The target was a RelE/ParE family toxin from a type II toxin-antitoxin system of Sphingomonas.

Target sequence: MAEVVWVGAATDQLVAIAAYIRQFNPKAADETAAKLRSLANSLSTLPRRGRPATADTRELTSVRPYIIRYRVSADGELVIILSVRHSRRRAS

Starting minibinder: MEKEIADALADVSVKTAKKIIKEFAKDEEEARTLLREGFNFSVEKGKIKTGDKEKAIREYKKKFSKVAKELGVEVVFEAQ

Predicted complex (target, then binder):
Amino acid sequence: MAEVVWVGAATDQLVAIAAYIRQFNPKAADETAAKLRSLANSLSTLPRRGRPATADTRELTSVRPYIIRYRVSADGELVIILSVRHSRRRAS
Amino acid sequence: MEKEIADALADVSVKTAKKIIKEFAKDEEEARTLLREGFNFSVEKGKIKTGDKEKAIREYKKKFSKVAKELGVEVVFEAQ
């Protein structure tokens, strides 16, 4: 199984997403954050299942409208979670 | 790209840091760069978390020196 590592920026983005949603729906904020964290951490198995993206990265898109961007080591034993963003915002 | 990888080094064990550097550094010079940047990120995070810059420097010098030694890479860690 692959080890899943979050960069600080990705963790901050998840926290920011939850904080934004909480202004409107605290229950949805908690549910969305939990779904995104669980989805990213599920990359410990079959880590290459996300769609290919730029610069040798991959994306998970199943928790709409959010996109998890990540990299997988060549041996498949390490996953680095690079960002969590809203699909209507460009990665930068 | 190297900054994202260096950021990941801050939050992992010595064993995992070695694995990351072995996987993502193309050569010895890039490994030194990742080690330096990982150290810098770690010290900054530790300083913010605890307010004790000198403790963070000591702690992360130990960690990153161990990673460098186990990789067989010579590198000097300079605090800000």

Nothing was measured in a laboratory: every structure and outcome here was computed.

The first variant combined E23K and K45R. Binder Glu23 had rested against target Ser73 and Ala74, hydrogen-bonding to the Ala74 backbone, while Lys45 had no steady partner. The variant was predicted to outperform the starting design and became the incumbent. Lys23 formed salt bridges with target Asp75 and Glu77 and lay against Leu78, while Arg45 only grazed target Gly8 and Ala9. Binder Lys19 also paired with target Glu3. A positive charge probably suited the acidic loop better, although the two mutations were not tested apart.

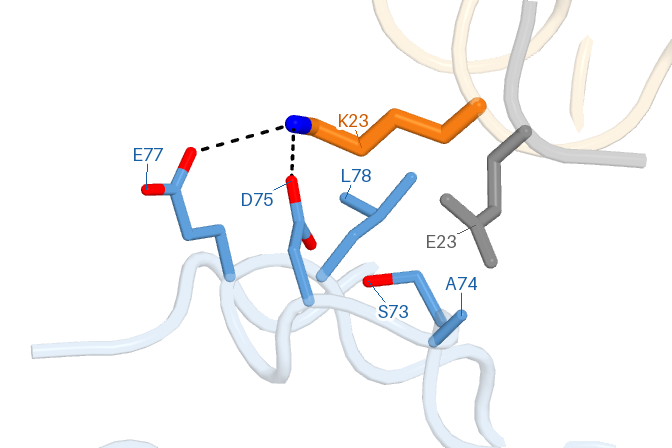
E23K beside target Ser73, Ala74, Asp75, Glu77 and Leu78, with the old side chain gray, the new one orange and target residues blue. Only one of the repeated predictions is pictured each time, with dashes for its possible hydrogen bonds; the discussion ignores those that don't recur across predictions.

Next came E4M and R45E. Binder Glu4 had paired with target Arg69 and leaned on Leu82, and Arg45 had brushed target Gly8 and Ala9. The computed binding call was a loss. Met4 kept the Leu82 contact but could form no salt bridge, and Glu45 found no partner. Either the missing ion pair or the charge reversal could have been responsible.

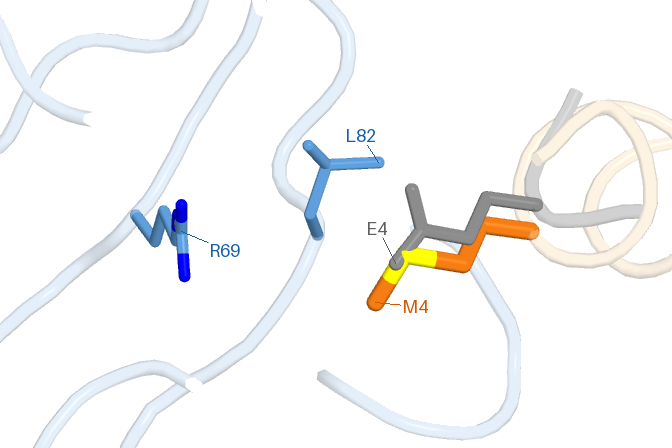
E4M with target Arg69 and Leu82.

A6G and D11N altered binder Ala6, which made no lasting contact, and Asp11, which skimmed target Gly8. Swapping them in gave a stronger predicted binder, and both were kept. Asn11 hydrogen-bonded to the backbone of target Trp6, while Gly6 touched nothing. Binder Ala8 settled on target Ile80, and Glu4 added a salt bridge to target Arg71. The first helix may have seated better, though neither mutation could be credited alone.

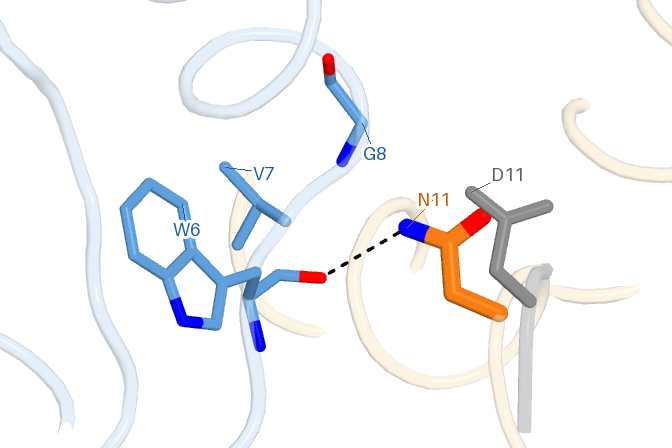
D11N with target Trp6, Val7 and Gly8.

A10Y, E74D and A79V changed three binder residues with no steady hold on the target. This variant was predicted to outperform the incumbent and replaced it. The new side chains also stayed clear of the target. Elsewhere, binder Ile5 and Ile20 packed against target Ile80, and binder Asp7 gained a backbone-to-backbone hydrogen bond with target Gly8, while the recent bonds to Arg71 and Trp6 lapsed. Any benefit was presumably indirect.

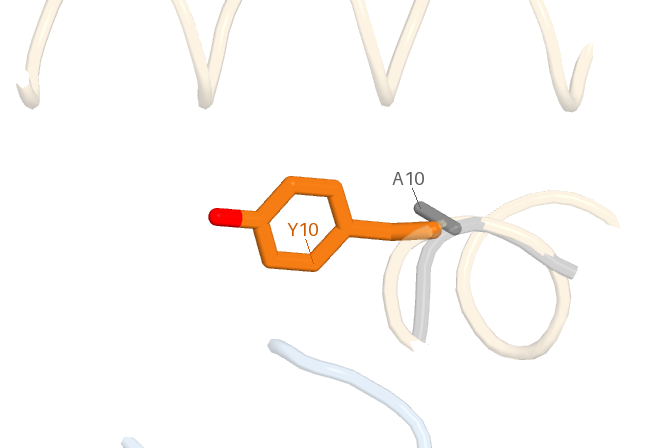
A10Y, with no target residue close enough to be drawn.

K19M and K23R replaced the binder lysines that paired with target Glu3 and with target Asp75 and Glu77, respectively. The predicted effect on binding was a loss. Met19 still lay against Glu3 but had no charge to offer, and Arg23 bridged only to Asp75. Both mutations thus weakened the charge pairing of the second helix, a plausible cause.

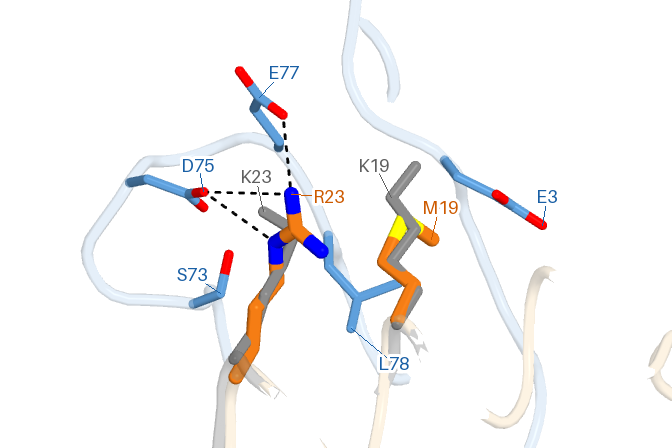
K23R and K19M with target Glu3, Ser73, Asp75, Glu77 and Leu78.

E4F and I5W put aromatic rings in place of binder Glu4, the partner of target Arg69 and Leu82, and Ile5, which sat on target Ile80. The exchange left a weaker binder in the prediction. Phe4 retained only Leu82, Trp5 merely brushed target Arg71, and binder Ala8 came off Ile80. The added bulk apparently could not replace a salt bridge and a close aliphatic fit.

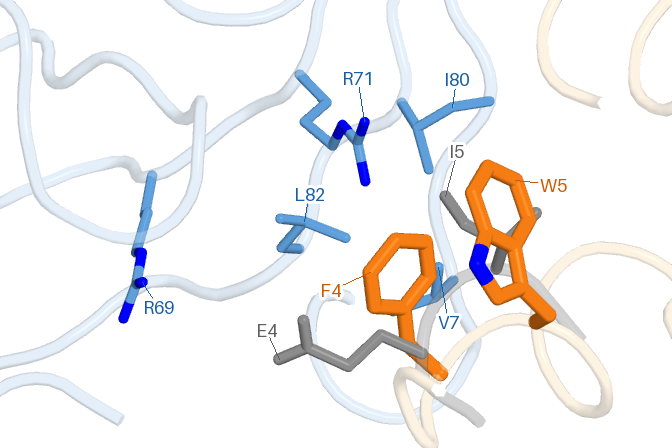
E4F and I5W with target Val7, Arg69, Arg71, Ile80 and Leu82.

V12S and R36K involved binder Val12, in slight contact with target Val5, and Arg36, which had no target partner. The variant was predicted to underperform the incumbent. Ser12 and Lys36 engaged the target no more than their predecessors had. Binder Ile5 and Ile20 left target Ile80, and the backbone-to-backbone bond to target Gly8 opened, while the bonds to Arg71 and Trp6 returned. This largely reversed the rearrangement seen with A10Y, E74D and A79V, suggesting that the Ile80 packing and Gly8 bond were the more valuable set.

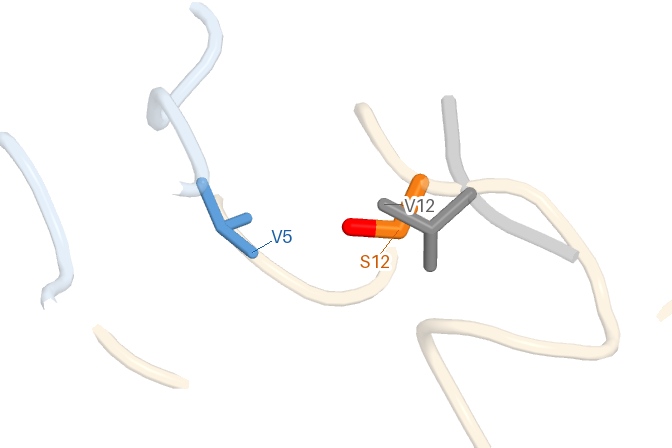
V12S with target Val5.

E4D and R45I shortened binder Glu4, still paired with target Arg69, and replaced Arg45, which by now lay on target Gly8 and formed a salt bridge with Asp12. The computed call was a large loss. No reliable bound arrangement emerged, so the new contacts could not be read. Aspartate may have been too short for Arg69, and isoleucine could not pair with Asp12.

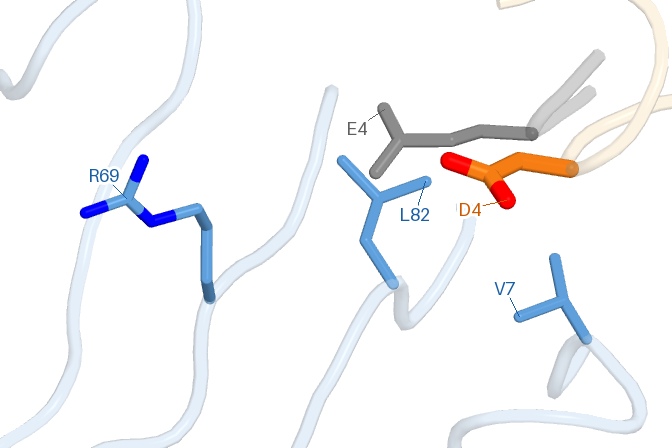
E4D with target Val7, Arg69 and Leu82.

A8W and R45K changed binder Ala8, which rested on target Ile80, and Arg45, the partner of target Gly8 and Asp12. Together they made a much weaker predicted binder. Trp8 reached target Val7, Arg71, Ile80 and Leu82, but the binder shifted: Glu4 lost Arg69 and Leu82, Ile5 lost Ile80, and Lys45 held nothing. The large ring probably won its contacts by displacing its neighbors.

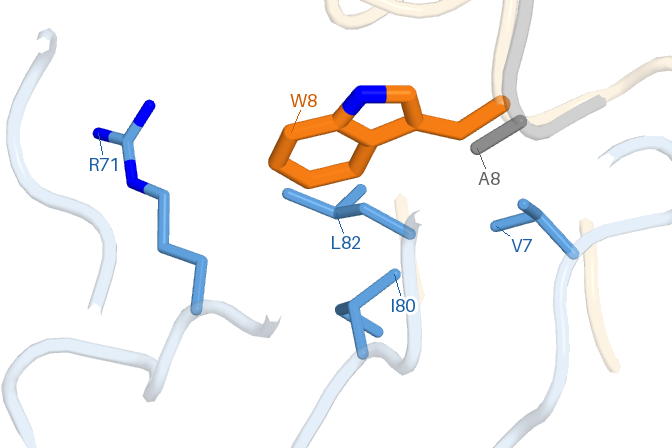
A8W with target Val7, Arg71, Ile80 and Leu82, the old binder laid onto the new pose.

K23E and R45K restored two starting residues, replacing the binder side chains that bridged to target Asp75 and Glu77 and to target Asp12. Predicted binding fell far below the incumbent's. Glu23 regained the Ala74 backbone but set a negative charge near Asp75, a likely source of repulsion. Lys45 kept the Asp12 bridge without covering Gly8, and binder Asp7 lost its hydrogen bonds to that glycine.

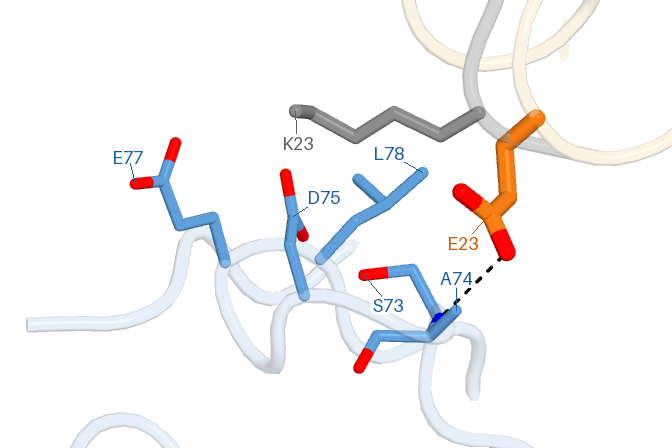
K23E with target Ser73, Ala74, Asp75, Glu77 and Leu78.

D7L, A8L and K23H came together. Binder Asp7 had lain against target Val7 and Gly8, hydrogen-bonding to the Gly8 and Ala9 backbone; Ala8 had touched target Ile80; and Lys23 had held the acidic loop. The binding prediction was a heavy loss, with no trustworthy placement of the binder. Leucine's side chain cannot hydrogen-bond, a larger residue 8 may have crowded the interface, and histidine is mostly neutral, but these effects could not be separated.

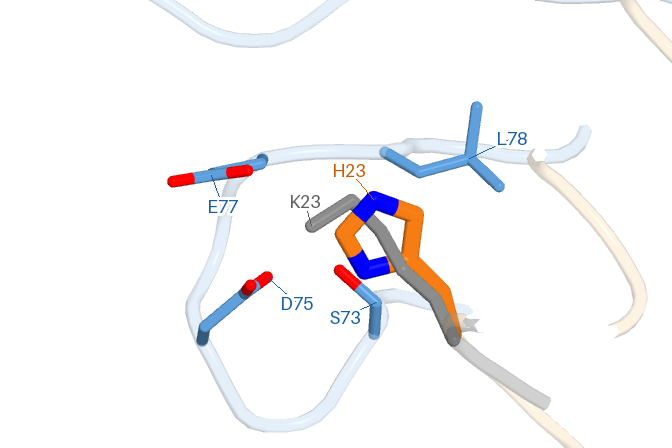
K23H with target Ser73, Asp75, Glu77 and Leu78.

G38A and R45K altered binder Gly38, which had no target contact, and Arg45, which held target Gly8 and Asp12. The swap was expected to leave a far weaker binder. Neither new residue made steady contact, binder Ile5 left target Ile80, and the backbone-to-backbone bond at Gly8 disappeared. Arginine's longer, broader side chain may have secured this edge better than lysine, though Ala38 could also have disturbed the fold.

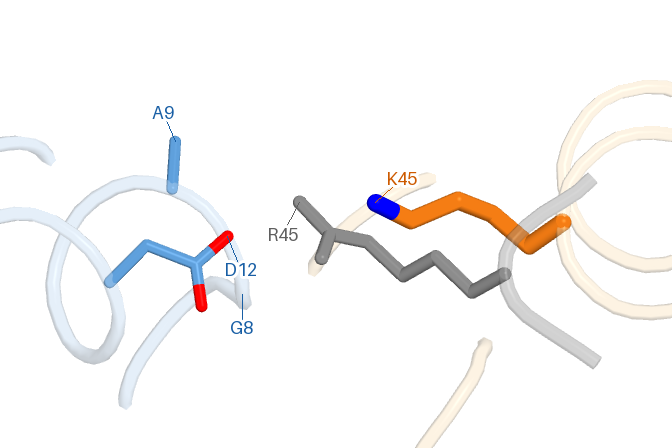
R45K with target Gly8, Ala9 and Asp12.

D7K and T16S replaced binder Asp7, bonded to the backbone of target Gly8 and Ala9, and Thr16, hydrogen-bonded to target Glu3. The variant was predicted to underperform the incumbent by a wide margin. Lys7 only grazed target Val7, Ser16 scarcely met Glu3, and binder Ile5 and Ala8 both left target Ile80. A carboxylate can accept hydrogen bonds from backbone amides whereas a lysine side chain cannot, so the first helix probably lost an anchor.

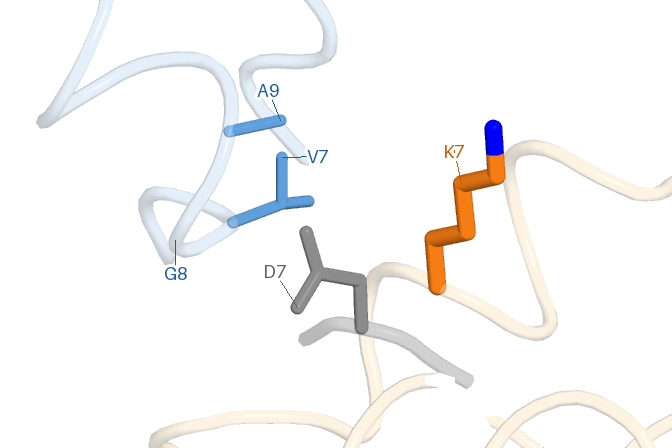
D7K with target Val7, Gly8 and Ala9.

E4L and T16S changed the binder residues bonded to target Arg69 and Glu3, respectively. The computed call was a large loss. Leu4 touched target Leu82 alone, Ser16 hardly reached Glu3, and binder Ile20 slipped off target Ile80. As with methionine and phenylalanine, nonpolar contact at position 4 seemed a poor substitute for the salt bridge, though Ser16 may have shared the blame.

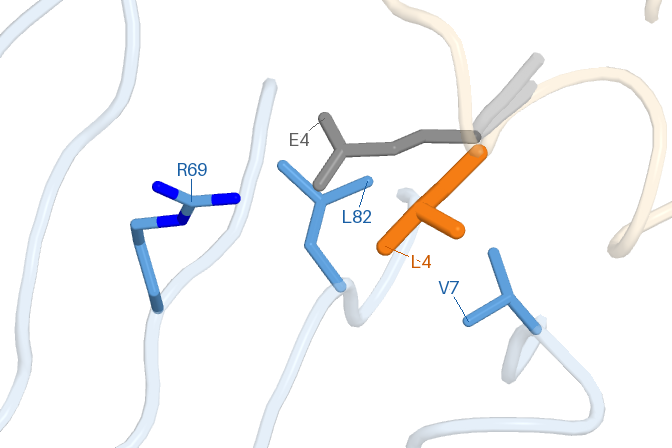
E4L with target Val7, Arg69 and Leu82.

K19G and R45T removed the binder charges paired with target Glu3 and Asp12. The result was a much weaker predicted binder. Neither replacement held the target, and binder Asp7 lost its hydrogen bonds to target Gly8. Forfeiting both salt bridges was the likely cause, and glycine may also have loosened the second helix.

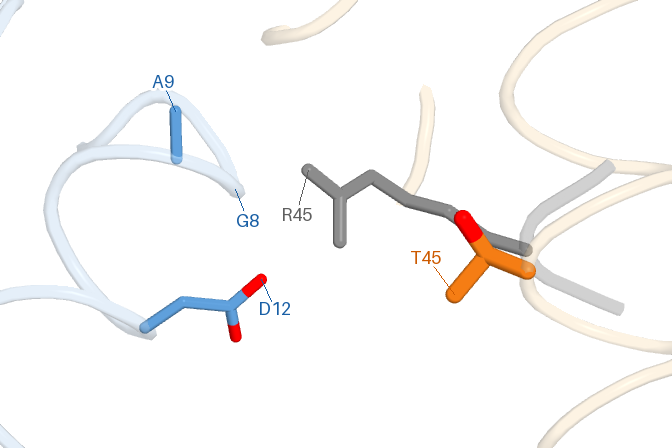
R45T with target Gly8, Ala9 and Asp12.

K3E, L34I and F77L affected three binder residues that made no steady target contact. The variant was predicted to outperform the incumbent and took its place. The replacements made no contact either, and binder Thr16 even lost its hydrogen bond to target Glu3, suggesting that this bond was dispensable. The contacts did not explain the gain.

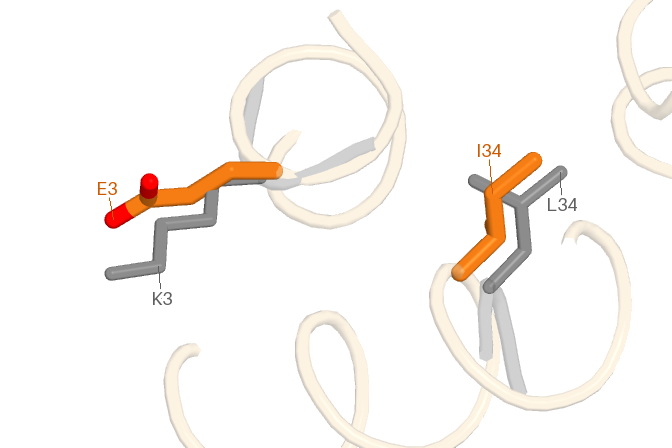
K3E and L34I, with no target residue near enough to be drawn.

That variant was the best overall, with a confidently modelled interface and far better predicted binding than the start. It carried K3E, A6G, A10Y, D11N, E23K, L34I, K45R, E74D, F77L and A79V.

Final minibinder: MEEEIGDALYNVSVKTAKKIIKKFAKDEEEARTILREGFNFSVERGKIKTGDKEKAIREYKKKFSKVAKELGVDVVLEVQ

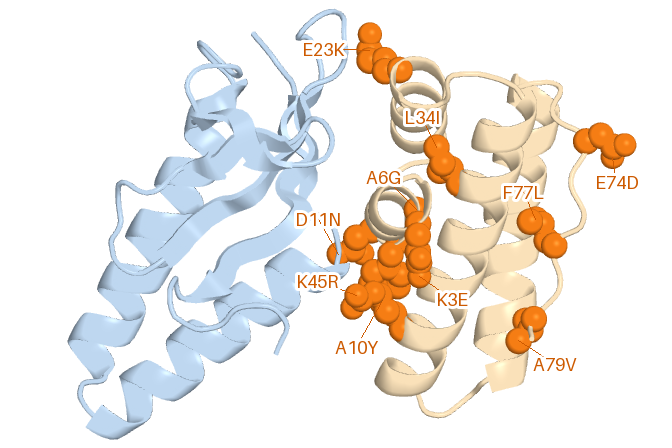
The final complex, with the target pale blue, the binder pale orange and side chains that differ from the start as orange spheres.

The predictions favored a compact nonpolar patch bordered by matched charges. Binder Ile5, Ala8, Ile20 and Phe24 gathered on target Ile80, with Ile20 and Phe24 also covering Leu78. Around them, the preferred binder residues were glutamate at 4 for target Arg69, lysine at 19 for target Glu3, lysine at 23 for target Asp75 and Glu77, and arginine at 45 for target Gly8 and Asp12. Aspartate at 7 suited the target backbone at Gly8 and Ala9.

Since mutations always came in groups, these preferences remained inferences. The predictions argued against bulky residues at binder positions 5 and 8, nonpolar or shorter ones at 4, an acid at 23, and giving up Asp7 or Lys19. Even lysine for Arg45 appeared only in designs with poorer predicted binding. The changes they favored either supplied complementary charge or polar contacts, or lay off the interface and left these anchors in place.